Client: The target is a WYL domain-containing protein: MKTLQHAFTLIASFALCSSAQAQSEHETLLCEAAETGRVVEVVYDGDEDKDKDCLPRLVDVHQVGIGNNGQLYMHGWQTRGCTNGRDYESKRIFRFDRIQSVEIVEGDFGERSREIKAEGWDGCIGSNCFMAENICE

The starting minibinder is: NPPPGQPIPFADLLPIIRELVRVLQQADKLSPGAVEEKIRQTRQEIEASGNERALRLFERIVDKFRRQQQ

The predicted pose of the binder on its target:
């Protein structure tokens, strides 16, 4: 029963952050994708309202990071899917709390995507910066 | 709940790391003492957790912050 006090502290923290469990599952999958250079198919919040028959997004996962508001983000190169009329081949930052589903799929990064990944998604720390420190191992 | 004697899972430590990031992002608006106390407090909590991955992430964040202060 001595572990109950330590478990109580963890349970209280865990209960206060229950939405973090769902984000943790996405974190595991997206970190695996980033580390192994894999493409994901993403259904993102709000896509159902954009265009009829909008395809799920295909994203070359470059980095999973923690941003300047303390939230988790997936950084990547989108090659297909819903947009607000922009070219869908673009750099994108996805908030974890807006990812409805994500799945690793077949595919390779194109040359432009590899160049962008090699340039890096590094940020800075400060009031005028966006920090995206990598959380993956 | 993890078995007794196991490290606290990484996901359960992310809120603590998120709060550290928020403090560091506003460090130029805080006293140096307040920033250093948050770093110290966060280190203590992560070290007590036994989670090596969280500790490595913490150290990368602090190192990045300190390099940018130079």
């Amino acid at each position: 029963m001595k572990t109950l006090q330590h478990a109580f502290t963890l349970i209280a923290s865990f209960a206060l952050c229950s939405s973090a469990q769902a984000q943790s599952e996405h974190e595991t999958l997206l970190c695996e994708a980033a580390e192994t250079g894999r493409v994901v198919e993403v259904v993102y919040d709000g896509d159902e309202d954009k265009d009829k028959d909008c395809l799920p997004r295909l994203v070359d996962v470059h980095q999973v990071g923690i941003g300047n508001n303390g939230q988790l983000y997936m950084h990547g190169w989108q090659t297909r899917g819903c947009t607000n009329g922009r070219d869908y081949e673009s750099k994108r930052i996805f908030r974890f709390d807006r990812i409805q589903s994500v799945e690793i799929v077949e595919g390779d990064f194109g040359e432009r995507s590899r160049e962008i990944k090699a340039e890096g998604w590094d940020g800075c720390i400060g009031s005028n910066c966006f920090m995206a420190e990598n959380i993956c191992e | 709940n993890p078995p007794p004697g196991q490290p606290i899972p990484f996901a359960d430590l992310l809120p603590i790391i998120r709060e550290l990031v928020r403090v560091l992002q506003q460090a130029d608006k805080l006293s140096p003492g307040a920033v250093e106390e948050k770093i110290r407090q966060t280190r203590q909590e992560i070290e007590a957790s036994g989670n090596e991955r969280a500790l490595r992430l913490f150290e990368r964040i602090v190192d990045k912050f300190r390099r940018q202060q130079q």

Consultant: Every structure and binding outcome here is predicted by computation, not measured.

Client: The binder's Lys64, in helix 3, hydrogen-bonds to the target's Gly123 backbone, rests on Ile125 and forms a salt bridge with Glu133. Does Lys64Arg weaken the interaction?

Consultant: No, the predicted interaction is essentially unaffected. Arginine makes the same contacts, probably because it too is long and positive. The starting design remains the template, the best so far, on which each candidate is built.

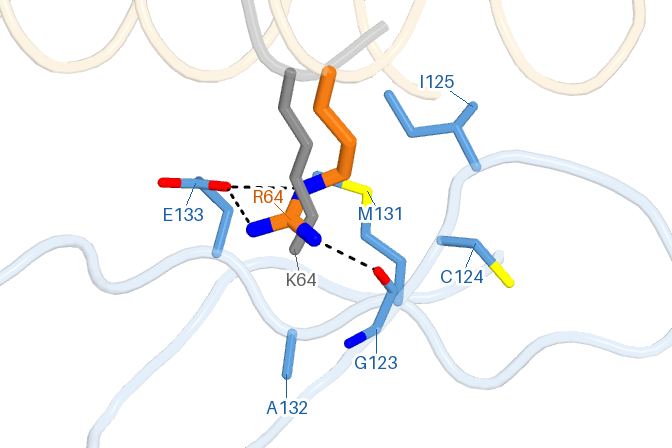
Lys64Arg, with the old side chain gray, the new one orange, and target residues including Gly123, Ile125 and Glu133 blue. Each close-up shows one of several predicted models, with close polar atoms joined by dashes; the discussion ignores those that don't recur across predictions.

Client: In helix 1, the binder's Gln25 touches target Asn68 and shares a backbone hydrogen bond with Ser127. Good or bad for binding: Gln25Met?

Consultant: Neither, as modelled. Methionine touches the target's Asn68 and Met131, and binder Lys64 also reaches Met131. Losing the Ser127 bond, a salt bridge to target Glu137 and some packing on Ile125 may offset those gains. The template stays.

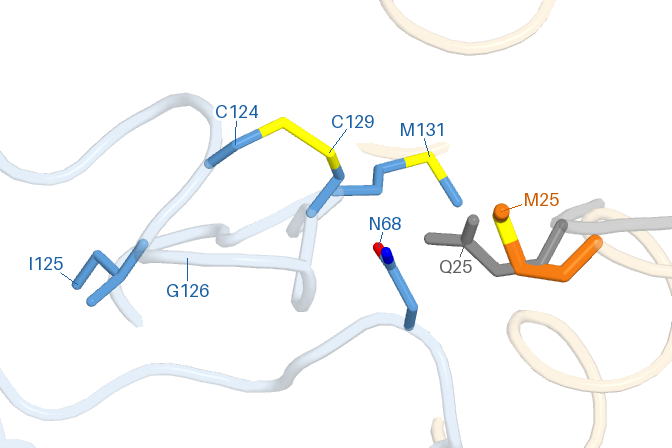
Gln25Met near target Asn68, Ile125 and Met131.

Client: The binder's Lys29, in helix 1, has no lasting target contact, while Arg60, in helix 3, pairs with target Glu133 and bonds to the Asn134 backbone. Will the target be bound less tightly after Lys29Glu plus Arg60Ser?

Consultant: Yes, less tightly in the prediction, and no reliable bound arrangement emerges. Serine cannot replace arginine's salt bridge, a plausible cause, though neither replacement is tried alone. Both are dropped.

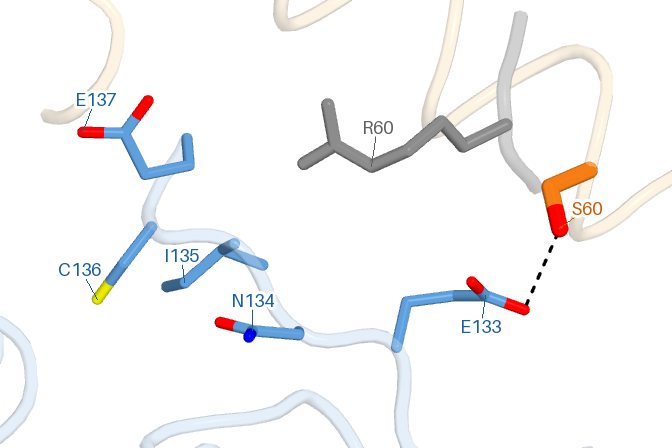
Arg60Ser near target Glu133 and Asn134.

Client: The binder's Ile61, in helix 3, lies against target Glu133. Should I expect Ile61Met to leave binding intact, or change it?

Consultant: Expect a change for the worse, so isoleucine stays. The binder's placement becomes uncertain; perhaps the longer methionine fits poorly in this space.

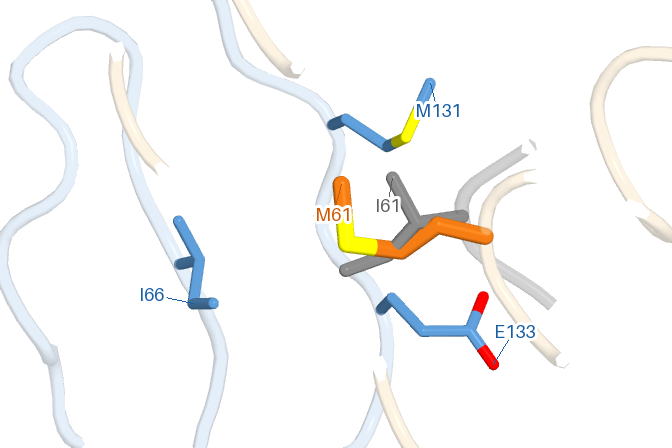
Ile61Met beside target Ile66, Met131 and Glu133.

Client: The binder's Phe65 leans on target Ile125, as does its neighbor Lys64, which also bonds to target Gly123 and Glu133. Does Lys64Arg with Phe65His weaken the interaction?

Consultant: Yes, it greatly weakens the predicted interaction, leaving no trustworthy arrangement. Since Lys64Arg alone is neutral, histidine is the likely cause: its smaller, polar ring should suit the hydrophobic Ile125 less well. The template is unchanged.

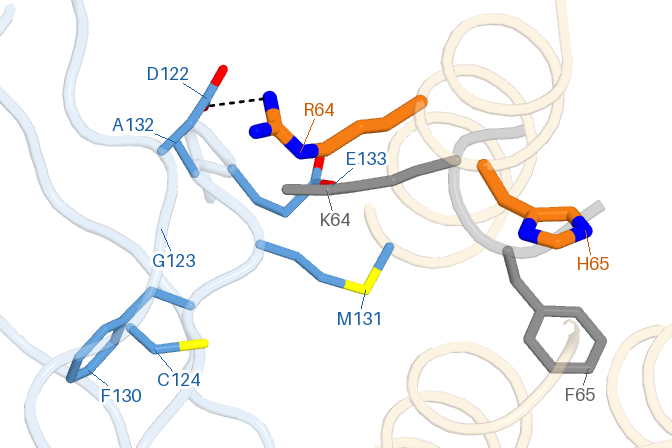
Lys64Arg and Phe65His near target Gly123, Met131 and Glu133.

Client: The binder's Arg22, in helix 1, hydrogen-bonds to the backbone of target Asn69. Is Arg22Tyr good or bad for binding?

Consultant: Neither good nor bad, by prediction. Tyrosine only grazes Asn69, and binder Gln25 loses its contact with target Asn68, suggesting these contacts contribute little. Arginine stays.

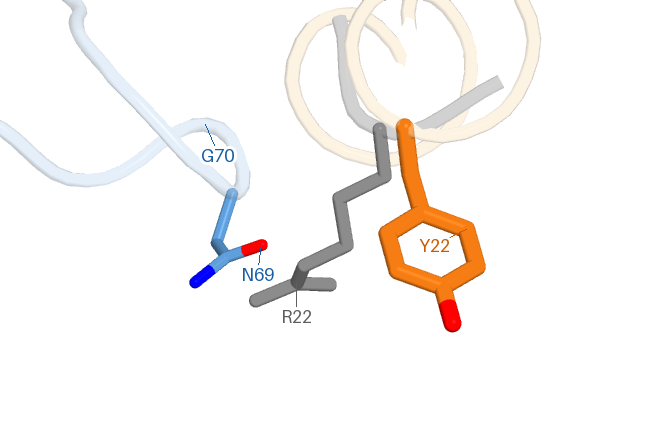
Arg22Tyr beside target Asn69 and Gly70.

Client: The binder's Phe10, in helix 1, sits against target Glu27. Will the target be bound less tightly after Phe10Trp?

Consultant: No, it is predicted to be bound far more tightly. Tryptophan keeps that packing and adds a hydrogen bond to Glu27, while binder Arg18 gains contact with target Leu72. The ring NH, a donor that phenylalanine lacks, may contribute. This candidate becomes the template.

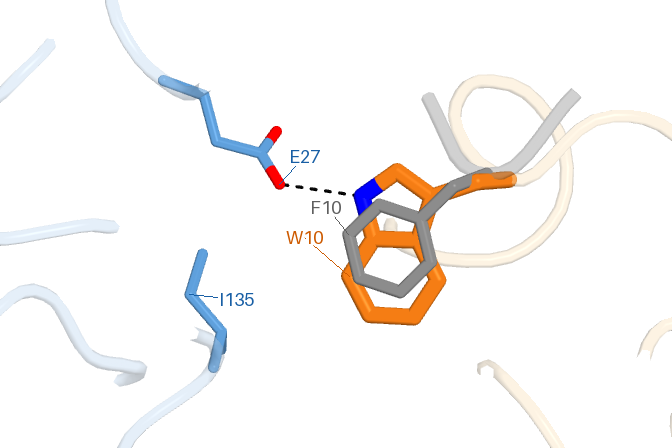
Phe10Trp with target Glu27 and Ile135.

Client: In this template, binder Gln25 touches target Asn68 and hydrogen-bonds to it and the Asn69 backbone. Ile8, in a binder loop, makes no regular contact. Should I expect Ile8Thr with Gln25Gly to leave binding intact?

Consultant: Expect a change for the better. Gly25 forms a backbone-to-backbone hydrogen bond with target Ser127, while Thr8 still has no stable partner. Removing a side chain may let helix 1 settle against that target loop, but the replacements' effects cannot be separated. Both enter the template.

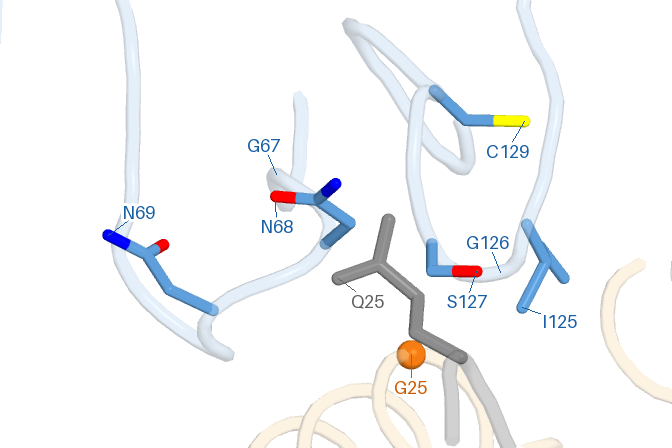
Gln25Gly near target Asn68, Asn69 and Ser127.

Client: The binder's Leu57, in helix 3, now rests on target Glu133. Does Leu57Asp weaken the interaction?

Consultant: Yes, the computed interaction is much weaker, with no dependable placement. Aspartate probably sacrifices packing while bringing a negative charge close to Glu133. Leucine stays.

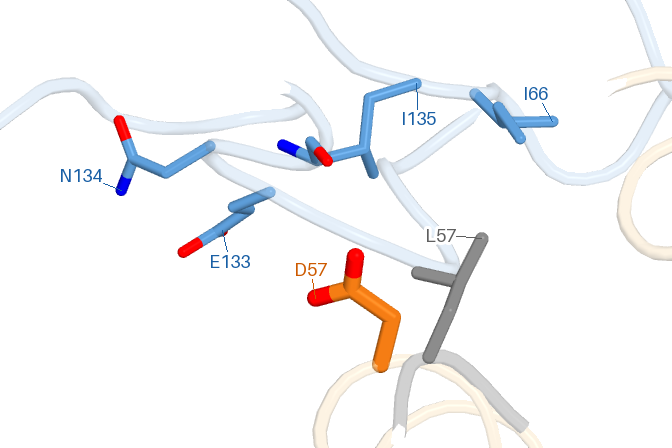
Leu57Asp near target Ile66, Glu133 and Ile135.

Client: The binder's Leu24, in helix 1, contacts target Ile125. Good or bad for binding: Leu24Asp?

Consultant: Very bad, the prediction says, so it is dropped. The new contacts are uncertain, but a charged group would likely give up water and gain little against the nonpolar Ile125.

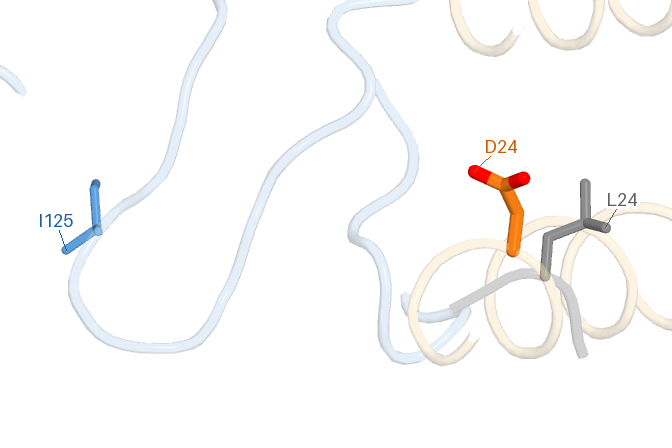
Leu24Asp beside target Ile125.

Client: Binder Lys64 now lies along the target's Gly123, Cys124, Ile125 and Ala132, bonding to the Ala132 backbone and pairing with Glu133. Will the target be bound less tightly after Lys64Arg in this template?

Consultant: No, about equally tightly, as modelled. Arginine touches Gly123, bonds to its backbone and preserves the Glu133 salt bridge, so charge may matter more than exact packing. Lysine stays.

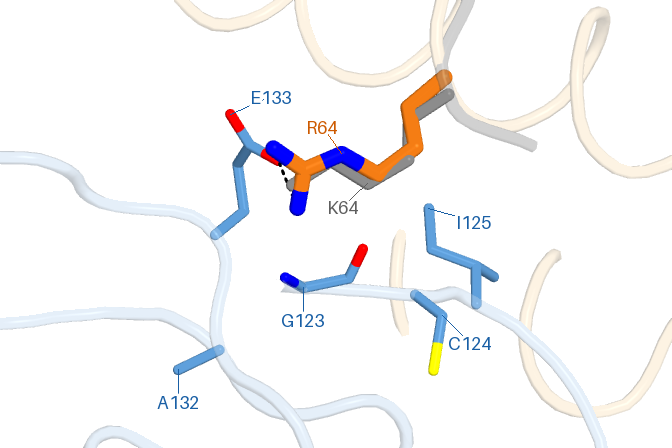
Lys64Arg among target Gly123, Ala132 and Glu133.

Client: The binder's Glu59, in helix 3, has no consistent target partner. Should I expect Glu59Gln to leave binding intact, or change it?

Consultant: Expect it to stay intact. Glutamine finds no partner either, which probably explains the tolerance, although binder Arg60 loses its packing against target Glu133. The template stands.

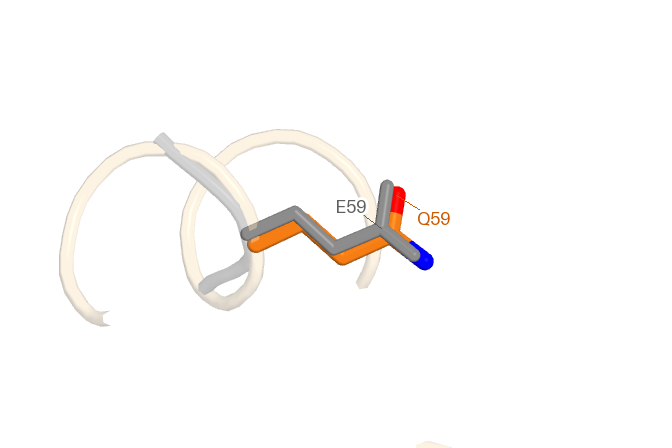
Glu59Gln, with no target residue close enough to draw.

Client: The binder's Leu14, in helix 1, nestles against target Ile135. Does Leu14Lys weaken the interaction?

Consultant: Yes, severely, in the prediction. Lysine gains a salt bridge with target Glu27 but leaves Ile135, and the binder's Arg18, Arg22 and Leu57 lose packing on target Ile66, Asn69 and Glu133, respectively. The charge pair apparently cannot repay the lost hydrophobic fit, so leucine stays.

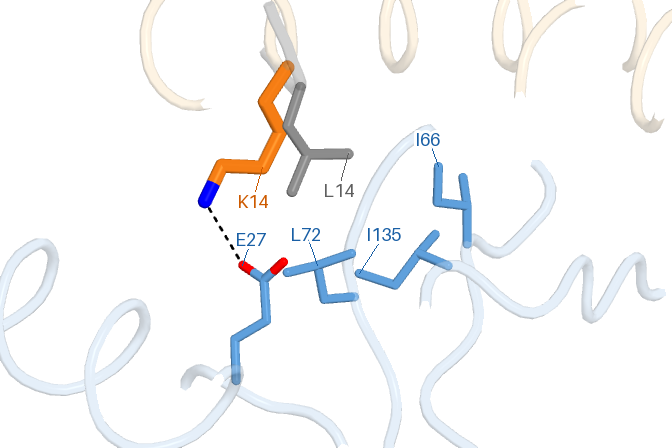
Leu14Lys with target Glu27, Ile66, Leu72 and Ile135.

Client: Binder Arg18, in helix 1, touches the target's Ile66, Gly70 and Leu72 and hydrogen-bonds to Gln71 and the Gly70 backbone. Binder Leu57 meets target Glu133. Good or bad: Arg18Trp with Leu57Glu?

Consultant: Very bad for predicted binding, with no credible arrangement. Glutamate may be repelled, as suggested for aspartate at 57, and bulky tryptophan may disrupt arginine's bonding network. Either could be responsible, and neither is kept.

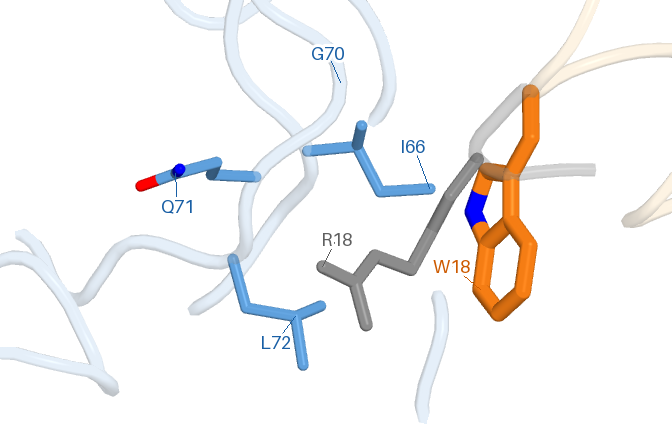
Arg18Trp near target Ile66, Gly70, Gln71 and Leu72.

Client: Binder Ile61 still lies against target Glu133. Will the target be bound less tightly after Ile61Val?

Consultant: No, more tightly, by prediction. Valine keeps the Glu133 contact while binder Leu57 loses its own, so the contacts don't explain the gain. Given methionine's poorer result, a compact, branched side chain may fit best. Val61 joins the template.

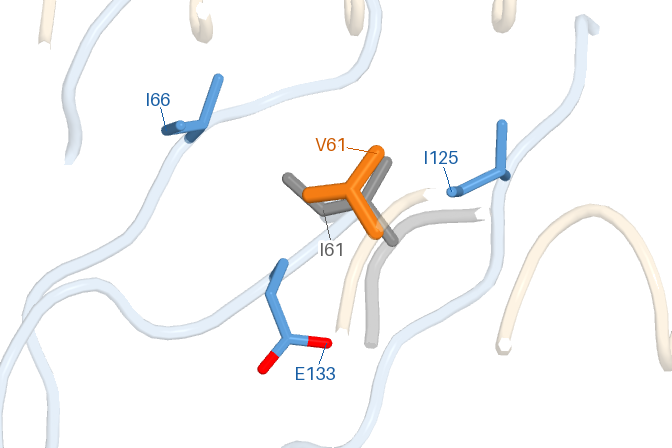
Ile61Val beside target Ile66, Ile125 and Glu133.

Client: Binder Trp10 hydrogen-bonds to target Glu27. Should I expect the reversal, Trp10Phe, to leave binding intact, or change it?

Consultant: Expect it to remain intact. Phenylalanine rests against Glu27 without the hydrogen bond. Tryptophan's earlier advantage thus seems to depend on the surrounding sequence, for reasons the contacts don't reveal. The template keeps Trp10.

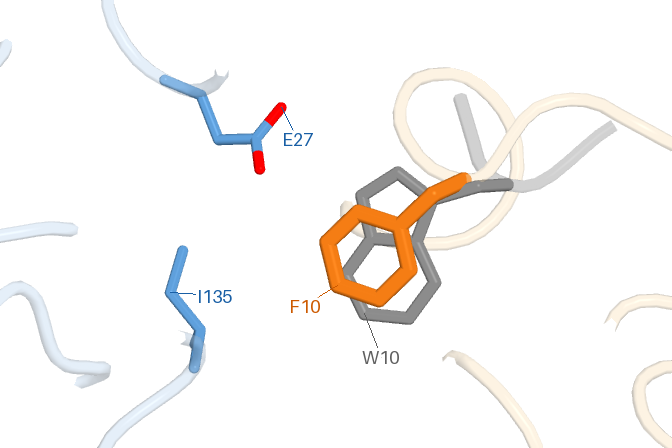
Trp10Phe with target Glu27 and Ile135.

Client: Binder Lys64 now bonds to the target's Asp122 and Ala132 backbones, touches Cys124 and Ile125, and pairs with Glu133. Does Lys64Glu weaken the interaction?

Consultant: Yes, the modelled interaction weakens sharply. The binder shifts, and glutamate touches only target Met131. The binder also loses Leu14's packing on target Ile135, Gly25's bond to Ser127 and Arg60's packing on Glu133. Repulsion from Glu133 is a likely trigger, so lysine stays.

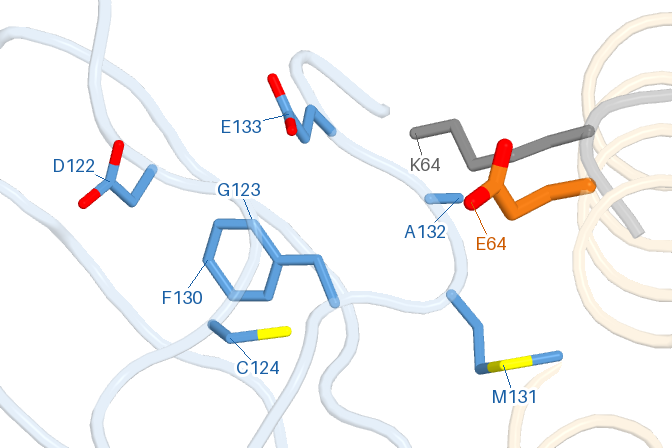
Lys64Glu near target Asp122, Met131 and Glu133.

Client: In helix 3, binder Arg56 forms a salt bridge with target Glu137, and binder Phe65 leans on target Ile125. Good or bad for binding: Arg56Lys with Phe65His?

Consultant: Bad, as computed. Lys56 holds no lasting contact, and His65 merely brushes target Met131. Binder Val21 gains contacts with target Asn68, Gly70 and Met131, but binder Gly25 and Arg60 lose their hold on Ser127 and Glu133. Histidine may again be a poor substitute, though the lost Glu137 salt bridge could also matter. Neither replacement is kept.

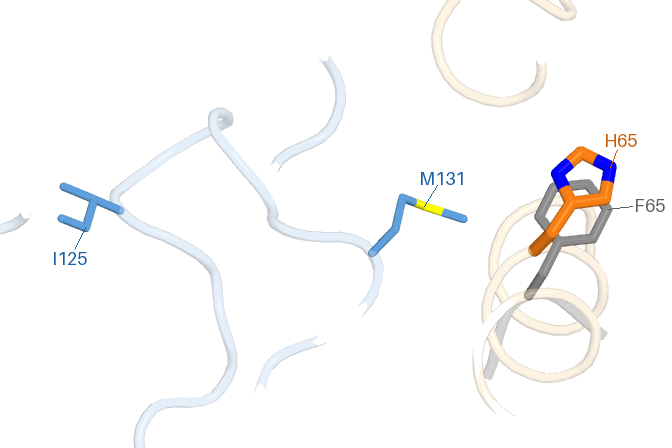
Phe65His beside target Ile125 and Met131.

Client: Which candidate ranks best overall?

Consultant: The one carrying Ile8Thr, Phe10Trp, Gln25Gly and Ile61Val. Its interface is confidently modelled, and its predicted binding is far better than the starting design's.

Its sequence is: NPPPGQPTPWADLLPIIRELVRVLGQADKLSPGAVEEKIRQTRQEIEASGNERALRLFERVVDKFRRQQQ

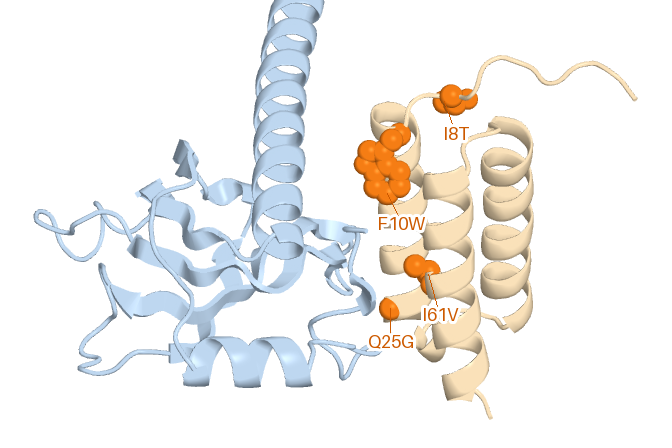
The final complex, with the target pale blue, the binder pale orange and the side chains that differ from the start as orange spheres.

Client: What does this target want from a binder?

Consultant: The predictions favor positive side chains along helix 3, facing the target's acids: Arg53 toward Glu27, Arg56 toward Glu137, and Arg60 and either lysine or arginine at 64 toward Glu133. They also favor nonpolar side chains at binder positions 14, 24 and 57, compact valine at 61, and phenylalanine at 65 against target Ile125.

On helix 1, the favored design has Arg18 bonding to target Gly70 and Gln71, and an aromatic ring at 10 beside target Glu27, with tryptophan matching or beating phenylalanine. Glycine at 25, facing target Ser127, is favored too, though tried only alongside Thr8. Binder positions 22 and 59 tolerate the replacements tried.

The predictions argue against acids at binder positions 24, 57 and 64, lysine at 14, methionine at 61 and probably histidine at 65. They also caution against giving up hydrophobic packing for a new salt bridge.